Q: What is the target?

A: Ribonuclease HII from Corynebacterium jeikeium, an enzyme that cleaves RNA in RNA–DNA hybrids.

Q: The starting sequences are these.

Target: MERELESAGLGPVAGVDEAGRGACCGPISIAACILPSDLDGVGLDRLTDSKKLTEKTRERLYDVIRDVAVSYSIIHISAEDIDRFGIQHANVSGMRRAVAALDVQPGYVLTDAVKVPGLPMPHLPVVKGDQMAKCISAASVLAKVSRDRVLRTLDEEFPGYGLASHKGYGTKAHMTAVSLHGGTPYHRYSYKNVAAAHEQWLKGKDRG

Minibinder: MVRYYESEYYIRKYEFDDEDGNYRQIQVGRNKKGQLVIIVFLSDNRYLIEVVPPEQLDEVLDEVMDKYIRR

Predicted complex (target, then binder):
């Protein structure tokens, strides 16, 4: 897709994607990426299956993408800001910010199924965009790996929630930990599962 | 947002869901060289991106509209 847009005189093409929209703890992370036109032999052959990759493979691709990208950006939007402004606002505004943070201005933007009004250049929301455009797949890896690193750091600060394992998603074990210990400042209290588990903690706290 | 960025690229934009709920978009824009570009996006990895001579724009648009919108 991006090569055809470039051939039509619309390049450079940036891909944009998020990680952690569905998580109940930690930031939503948004990345934008412009890849070079020639990717032969740079080690990105497996990029188109980024969501099916092992963590180890994603970490390797993350390093390669940062090394070869024409430009990239990574934006983290906090759980507190998600609670204040809403997840949809955070996602869409985060995508605009990620594009604006590129040091090379794109001529065209591709997003993974998300409409982003207010971009200063043309864009297309691409259904299954991580399978259709390598620049979207690259942005997906950048967002996912950078977010996972944030969650590993939070796990060190707040042990006992399993944040390094489930990466802030609402597993049964995660919600059980919230009901036993309360939510952290990095939990998204506007999410129903966190609110319910934290409420259970408040009731148990009164009992001692 | 600065209006001239959107109006300078987008000559036409059609955005809709088909009867099955599949997202579709058709763009007609002008690249930095002043050439007309038609983008047809259909869900399920089907798309068309073409530079179109100005004299062919109406014919190509009619074909695209008949194939993807007026059906």
């Amino acid at each position: 897709m991006e090569r055809e847009l470039e051939s039509a005189g619309l390049g450079p093409v940036a891909g944009v994607d998020e990680a952690g929209r569905g998580a109940c703890c930690g930031p939503i992370s948004i990345a934008a990426c412009i890849l070079p036109s020639d990717l032969d032999g740079v080690g990105l052959d497996r990029l188109t299956d980024s969501k099916k990759l092992t963590e180890k493979t994603r970490e390797r691709l993350y390093d390669v993408i940062r090394d070869v990208a024409v430009s990239y950006s990574i934006i983290h939007i906090s759980a507190e800001d998600i609670d204040r402004f809403g997840i949809q606002h955070a996602n869409v505004s985060g995508m605009r910010r990620a594009v604006a943070a590129l040091d090379v201005q794109p001529g065209y933007v591709l997003t993974d199924a998300v409409k982003v009004p207010g971009l200063p250049m043309p864009h297309l929301p691409v259904v299954k965009g991580d399978q259709m455009a390598k620049c979207i797949s690259a942005a997906s890896v950048l967002a996912k790996v950078s977010r996972d690193r944030v969650l590993r750091t939070l796990d060190e600060e707040f042990p006992g929630y399993g944040l390094a394992s489930h990466k802030g998603y609402g597993t049964k074990a995660h919600m059980t930990a919230v009901s036993l210990h309360g939510g952290t400042p990095y939990h998204r209290y506007s999410y129903k599962n966190v609110a319910a588990a934290h409420e259970q903690w408040l009731k148990g706290k009164d009992r001692g | 947002m600065v209006r001239y960025y959107e109006s300078e690229y987008y000559i036409r934009k059609y955005e809709f869901d088909d009867e099955d709920g599949n997202y579709r978009q058709i763009q007609v824009g002008r690249n930095k060289k002043g050439q007309l570009v038609i983008i047809v996006f259909l869900s399920d990895n089907r798309y068309l991106i073409e530079v179109v001579p100005p004299e062919q724009l109406d014919e190509v648009l009619d074909e695209v509209m008949d194939k993807y919108i007026r059906r």

Where is the site?

A: It spans the target's N-terminal helix and following loop, Tyr108, and the stretch from Lys115 to Met132, including an exposed strand. All structures and outcomes here are computed predictions, plausible but untested by experiment.

Q: Binder Phe41 rests on target Met1, Leu124, Val126 and Val127. Binder Tyr47 hydrogen-bonds to target Met1 and Glu4 and touches Met132. What's the verdict on F41L with Y47S?

A: Unfavorable: weaker predicted binding. Leu41 keeps only the target's Leu124, and Ser47 grazes its Met1 and Glu4. The smaller side chains probably leave this patch underfilled.

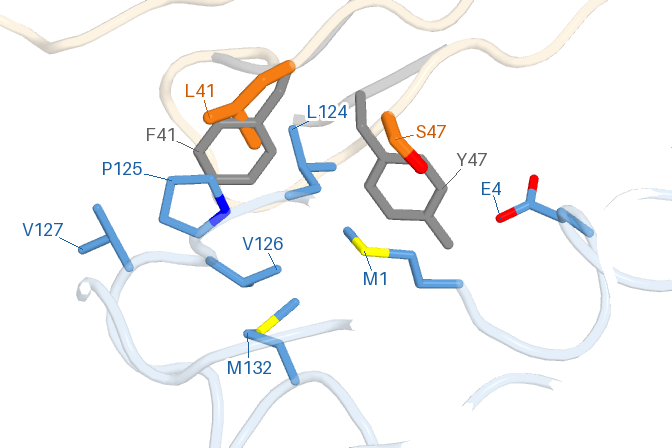
F41L and Y47S near target Met1, Glu4 and Leu124, with old side chains gray, new ones orange and target residues blue. In every panel, a dashed line is a polar contact in that particular model; the text counts only contacts that most of the models share.

Q: Binder Tyr10 lies on target Pro122 and hydrogen-bonds to the His123 backbone. Tell me what Y10L with Y47N does to affinity.

A: It lowers predicted affinity sharply. No reliable pose emerges, so the loss cannot be traced to either tyrosine.

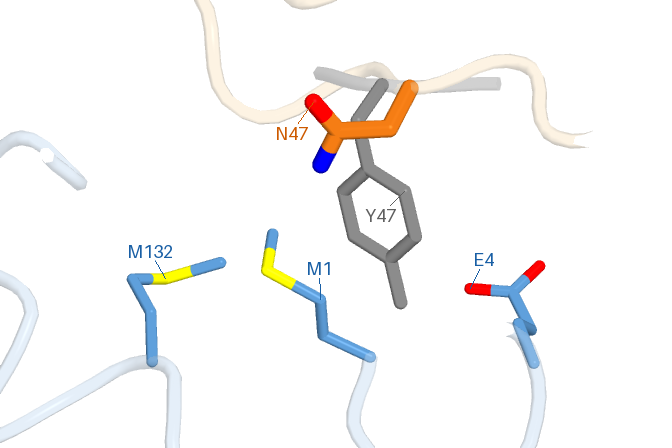
Y47N beside target Met1, Glu4 and Met132.

Q: Binder Tyr9 touches target Leu10 and Pro122, and binder Val51 touches target Ala8. Does Y9H with V51P reduce binding?

A: Yes, in the prediction. His9 meets target Pro120 through Pro122, with a hydrogen bond to the Pro120 backbone, but Pro51 loses Ala8. Proline may also disturb its strand.

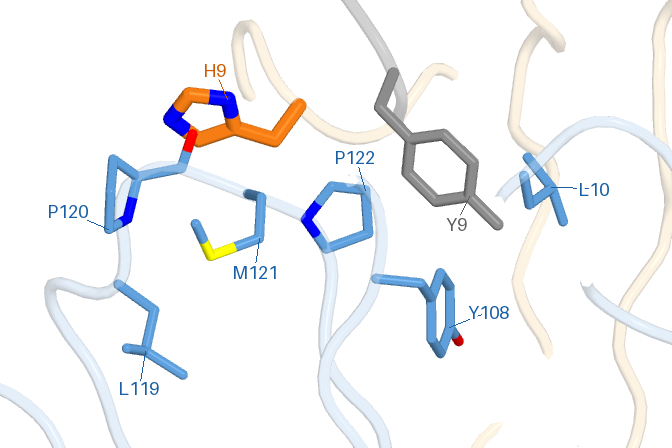
Y9H near target Leu10, Pro120, Met121 and Pro122.

Q: Binder Tyr23 contacts target Lys115, Pro125 and Val127. Relative to the parent, the best design so far, would Y23P with F41Y, in the Leu124 patch, raise or lower binding?

A: Raise it, the prediction says, and this variant becomes the parent. Tyr41 still covers target Met1, Leu124 and Val126 and adds a hydrogen bond to the Val127 backbone. Pro23 keeps only Val127, which binder Asn22 and Arg24 now touch too. Either mutation could be responsible.

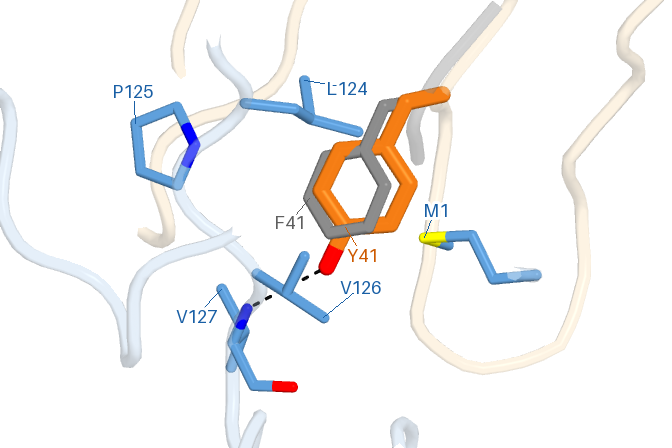
F41Y beside target Met1, Leu124, Val126 and Val127.

Q: Binder Ser7 has no lasting target contact, while binder Asn31 hydrogen-bonds to the target's Ala8 backbone and touches Gly9. What's the verdict on S7Y with N31Y?

A: Strongly unfavorable for predicted binding. With no dependable pose, contacts cannot explain why.

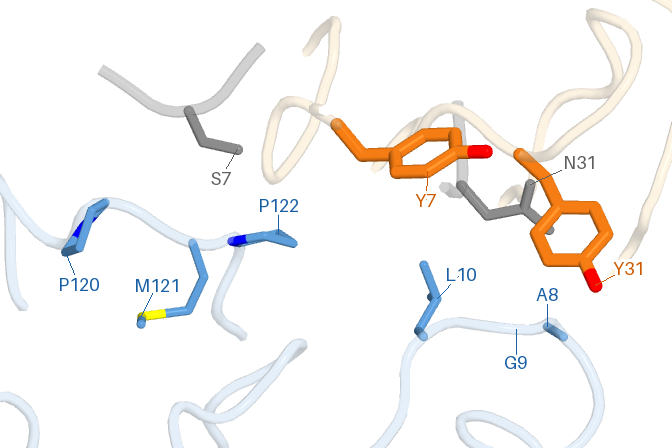
S7Y and N31Y overlaid on the parent's pose, near target Ala8, Gly9 and Pro122.

Q: Binder Tyr5 just brushes target Leu119. What does Y5M do to affinity, alongside N31Y at the Ala8 contact?

A: Predicted affinity falls steeply, again without a settled pose. The shared N31Y is the suspect, since tyrosine may be too long to replace asparagine's backbone bond, but it is not isolated.

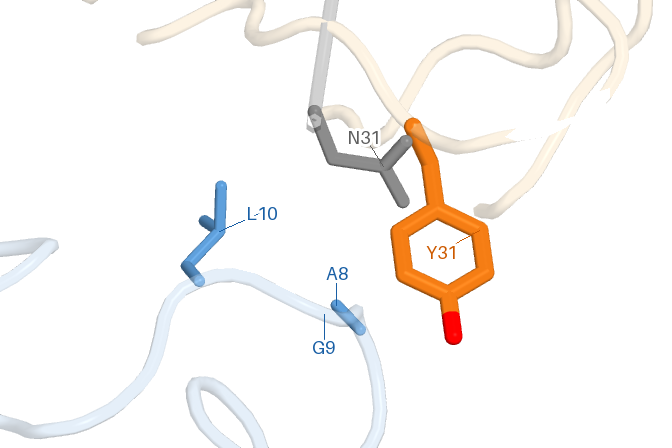
N31Y overlaid on the parent's pose, near target Ala8, Gly9 and Leu10.

Q: Binder Tyr10 and Tyr47 hydrogen-bond to target His123 and to Met1 and Glu4, respectively. Does Y10L with Y47F reduce binding?

A: Yes, the predicted loss is large. Leu10 hardly reaches the target's Pro122, while Phe47 lies against its Met1, Leu5 and Leu124. Neither has a hydroxyl, and the lost hydrogen bonds probably matter.

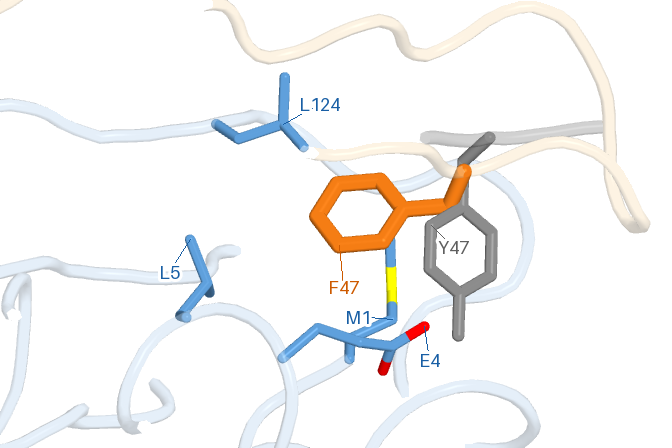
Y47F among target Met1, Glu4, Leu5 and Leu124.

Q: Would S7E, at a position clear of the target, raise or lower binding together with Y41M, which replaces the tyrosine bonded to target Val127?

A: Neither; predicted binding stays about level, and the parent is kept. Glu7 makes no lasting contact. Met41 loses the hydrogen bond but covers target Met1, Leu124 and Val126, suggesting that nonpolar coverage matters more here.

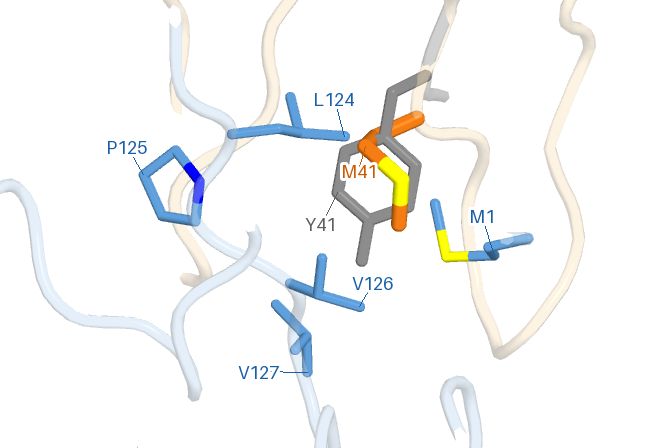
Y41M beside target Met1, Leu124, Val126 and Val127.

Q: What's the verdict on Y10W with Y41F, replacing the binder tyrosines bonded to the target's His123 and Val127 backbones?

A: Unfavorable: much weaker predicted binding, and no trustworthy pose. Phe41 worked in the starting design, so suspicion falls on the bulkier Trp10.

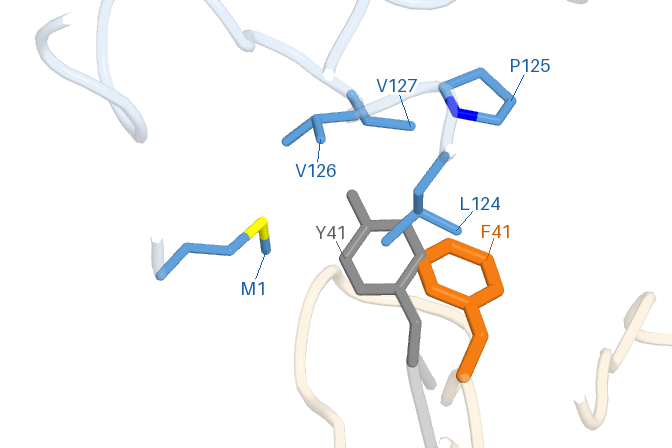
Y41F beside target Met1, Leu124, Val126 and Val127.

Q: Binder Tyr9 now touches target Leu10, Tyr108 and Pro122, while binder Gly29 has no stable contact. Tell me what Y9I with G29V does to affinity.

A: It raises predicted affinity, giving a new parent. Ile9 lies along target Pro120, Met121 and Pro122, and Val29 meets target Leu10 and Pro122. Binder Tyr10 also gains a hydrogen bond to target His123. Valine suits strands and plausibly fills a nonpolar gap, though the mutations cannot be separated.

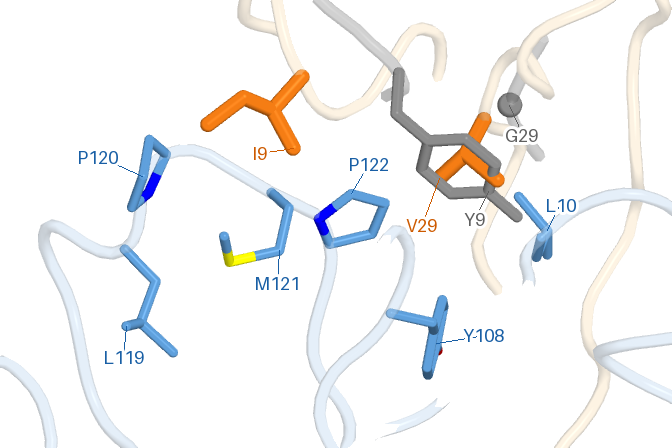
Y9I and G29V near target Leu10, Pro120, Met121 and Pro122.

Q: Binder Tyr10 holds target Pro122 and His123, and binder Pro23 touches target Val127. Does Y10W with P23D reduce binding?

A: Yes, as modelled. Trp10 touches both target residues but loses the hydrogen bonds. Asp23 trades Val127 for a salt bridge to target Lys115, which apparently does not compensate.

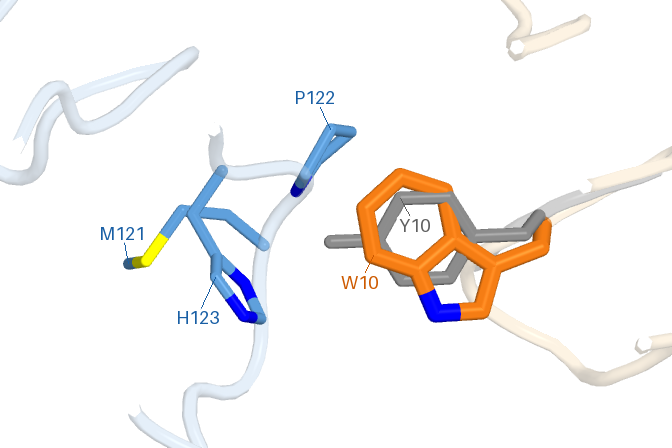
Y10W against target Met121, Pro122 and His123.

Q: Binder Lys32 skims target Gly9, Gly11 and Pro12, and binder Ile39 rests on target Leu5 and Tyr108. Would K32N with I39V raise or lower binding?

A: Neither, most likely; predicted binding holds, and the parent stays. Asn32 hydrogen-bonds to the target's Gly9 backbone, while the shorter Val39 loosens its contacts. The effects may cancel, or both may be small.

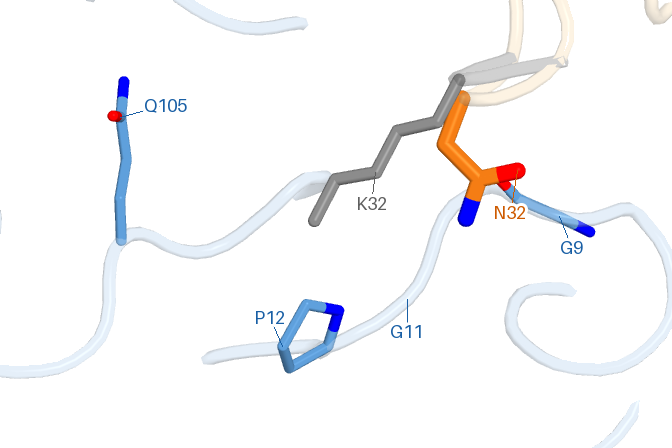
K32N near target Gly9, Gly11 and Pro12.

Q: Binder Arg24 lightly touches target Val127, and binder Asn45 lies against target Met132. What's the verdict on R24T with N45V?

A: Unfavorable: predicted binding weakens. Neither replacement keeps a steady target contact, perhaps because their branched shapes fit this edge poorly.

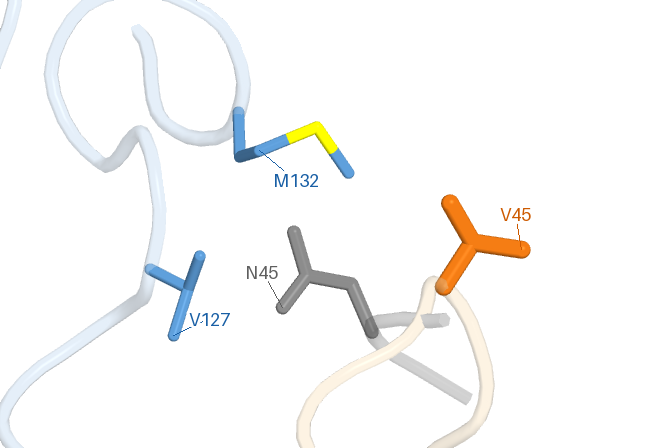
N45V near target Val127 and Met132.

Q: Binder Ile49 sits on target Glu4 and Leu5, and binder Asn31 bonds to target Ala8. What does I49V with N31Y do to affinity?

A: It lowers predicted affinity. Val49 keeps its partners. Tyr31 touches target Ala8 and Gly9 without the hydrogen bond, and binder Tyr47 loses its bond to target Glu4. As before, losing Asn31 is a plausible cause.

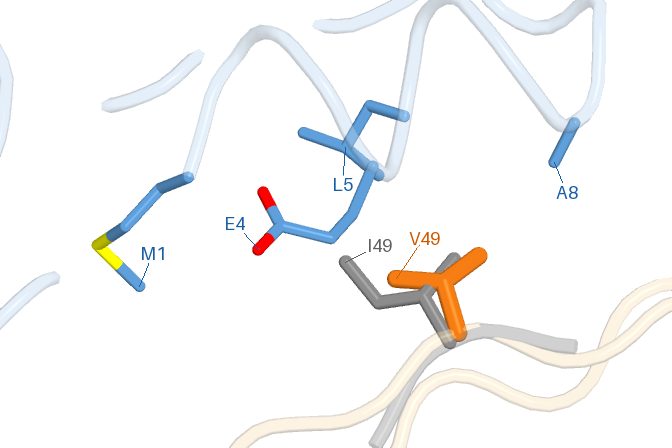
I49V beside target Glu4, Leu5 and Ala8.

Q: Binder Gln27 hydrogen-bonds to target Tyr108 and the His123 backbone, and binder Asn45 touches target Met132. Does Q27I with N45M reduce binding?

A: Yes, a drop is predicted. Both new residues only brush the target. Isoleucine cannot replace glutamine's hydrogen bonds, which may leave their partners unsatisfied.

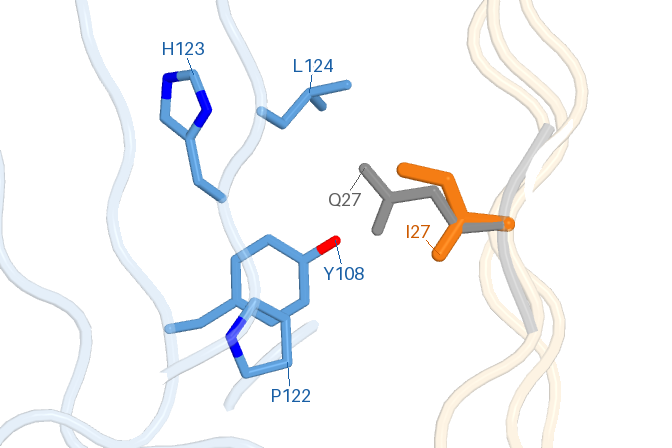
Q27I near target Tyr108, His123 and Leu124.

Q: Which design comes out best?

A: The one carrying Y9I, Y23P, G29V and F41Y. It is predicted to bind far better than the start, with a confidently modelled interface.

Final sequence: MVRYYESEIYIRKYEFDDEDGNPRQIQVVRNKKGQLVIIVYLSDNRYLIEVVPPEQLDEVLDEVMDKYIRR

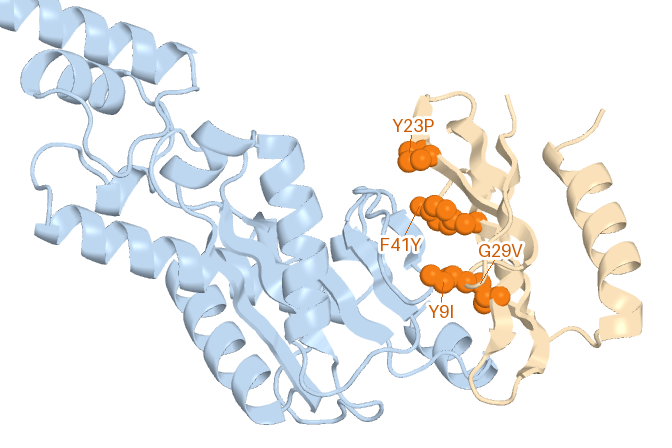
The final complex, with the target pale blue, the binder pale orange and the mutated side chains as orange spheres.

Q: What does this target want from a binder?

A: The predictions favor nonpolar coverage held in place by hydrogen bonds, many to the target's backbone. The binder's polar anchors are Tyr10 at target His123, Gln27 at Tyr108 and His123, Asn31 at Ala8, and Tyr47 at Met1 and Glu4.

Around them, the predictions favor branched nonpolar binder residues at 9 and 29 against target Pro122, and tyrosine or methionine at 41 over target Leu124 and Val126. The best design also keeps Val37, Ile39, Ile49 and Val51 along the target's first helix, Pro23 by its Val127 and Asn45 by its Met132.

Although every mutation comes paired, the pattern argues against leucine or tryptophan at binder position 10, tyrosine at 31, isoleucine at 27, nonpolar replacements at 45, losing the tyrosine at 47, and proline at 51.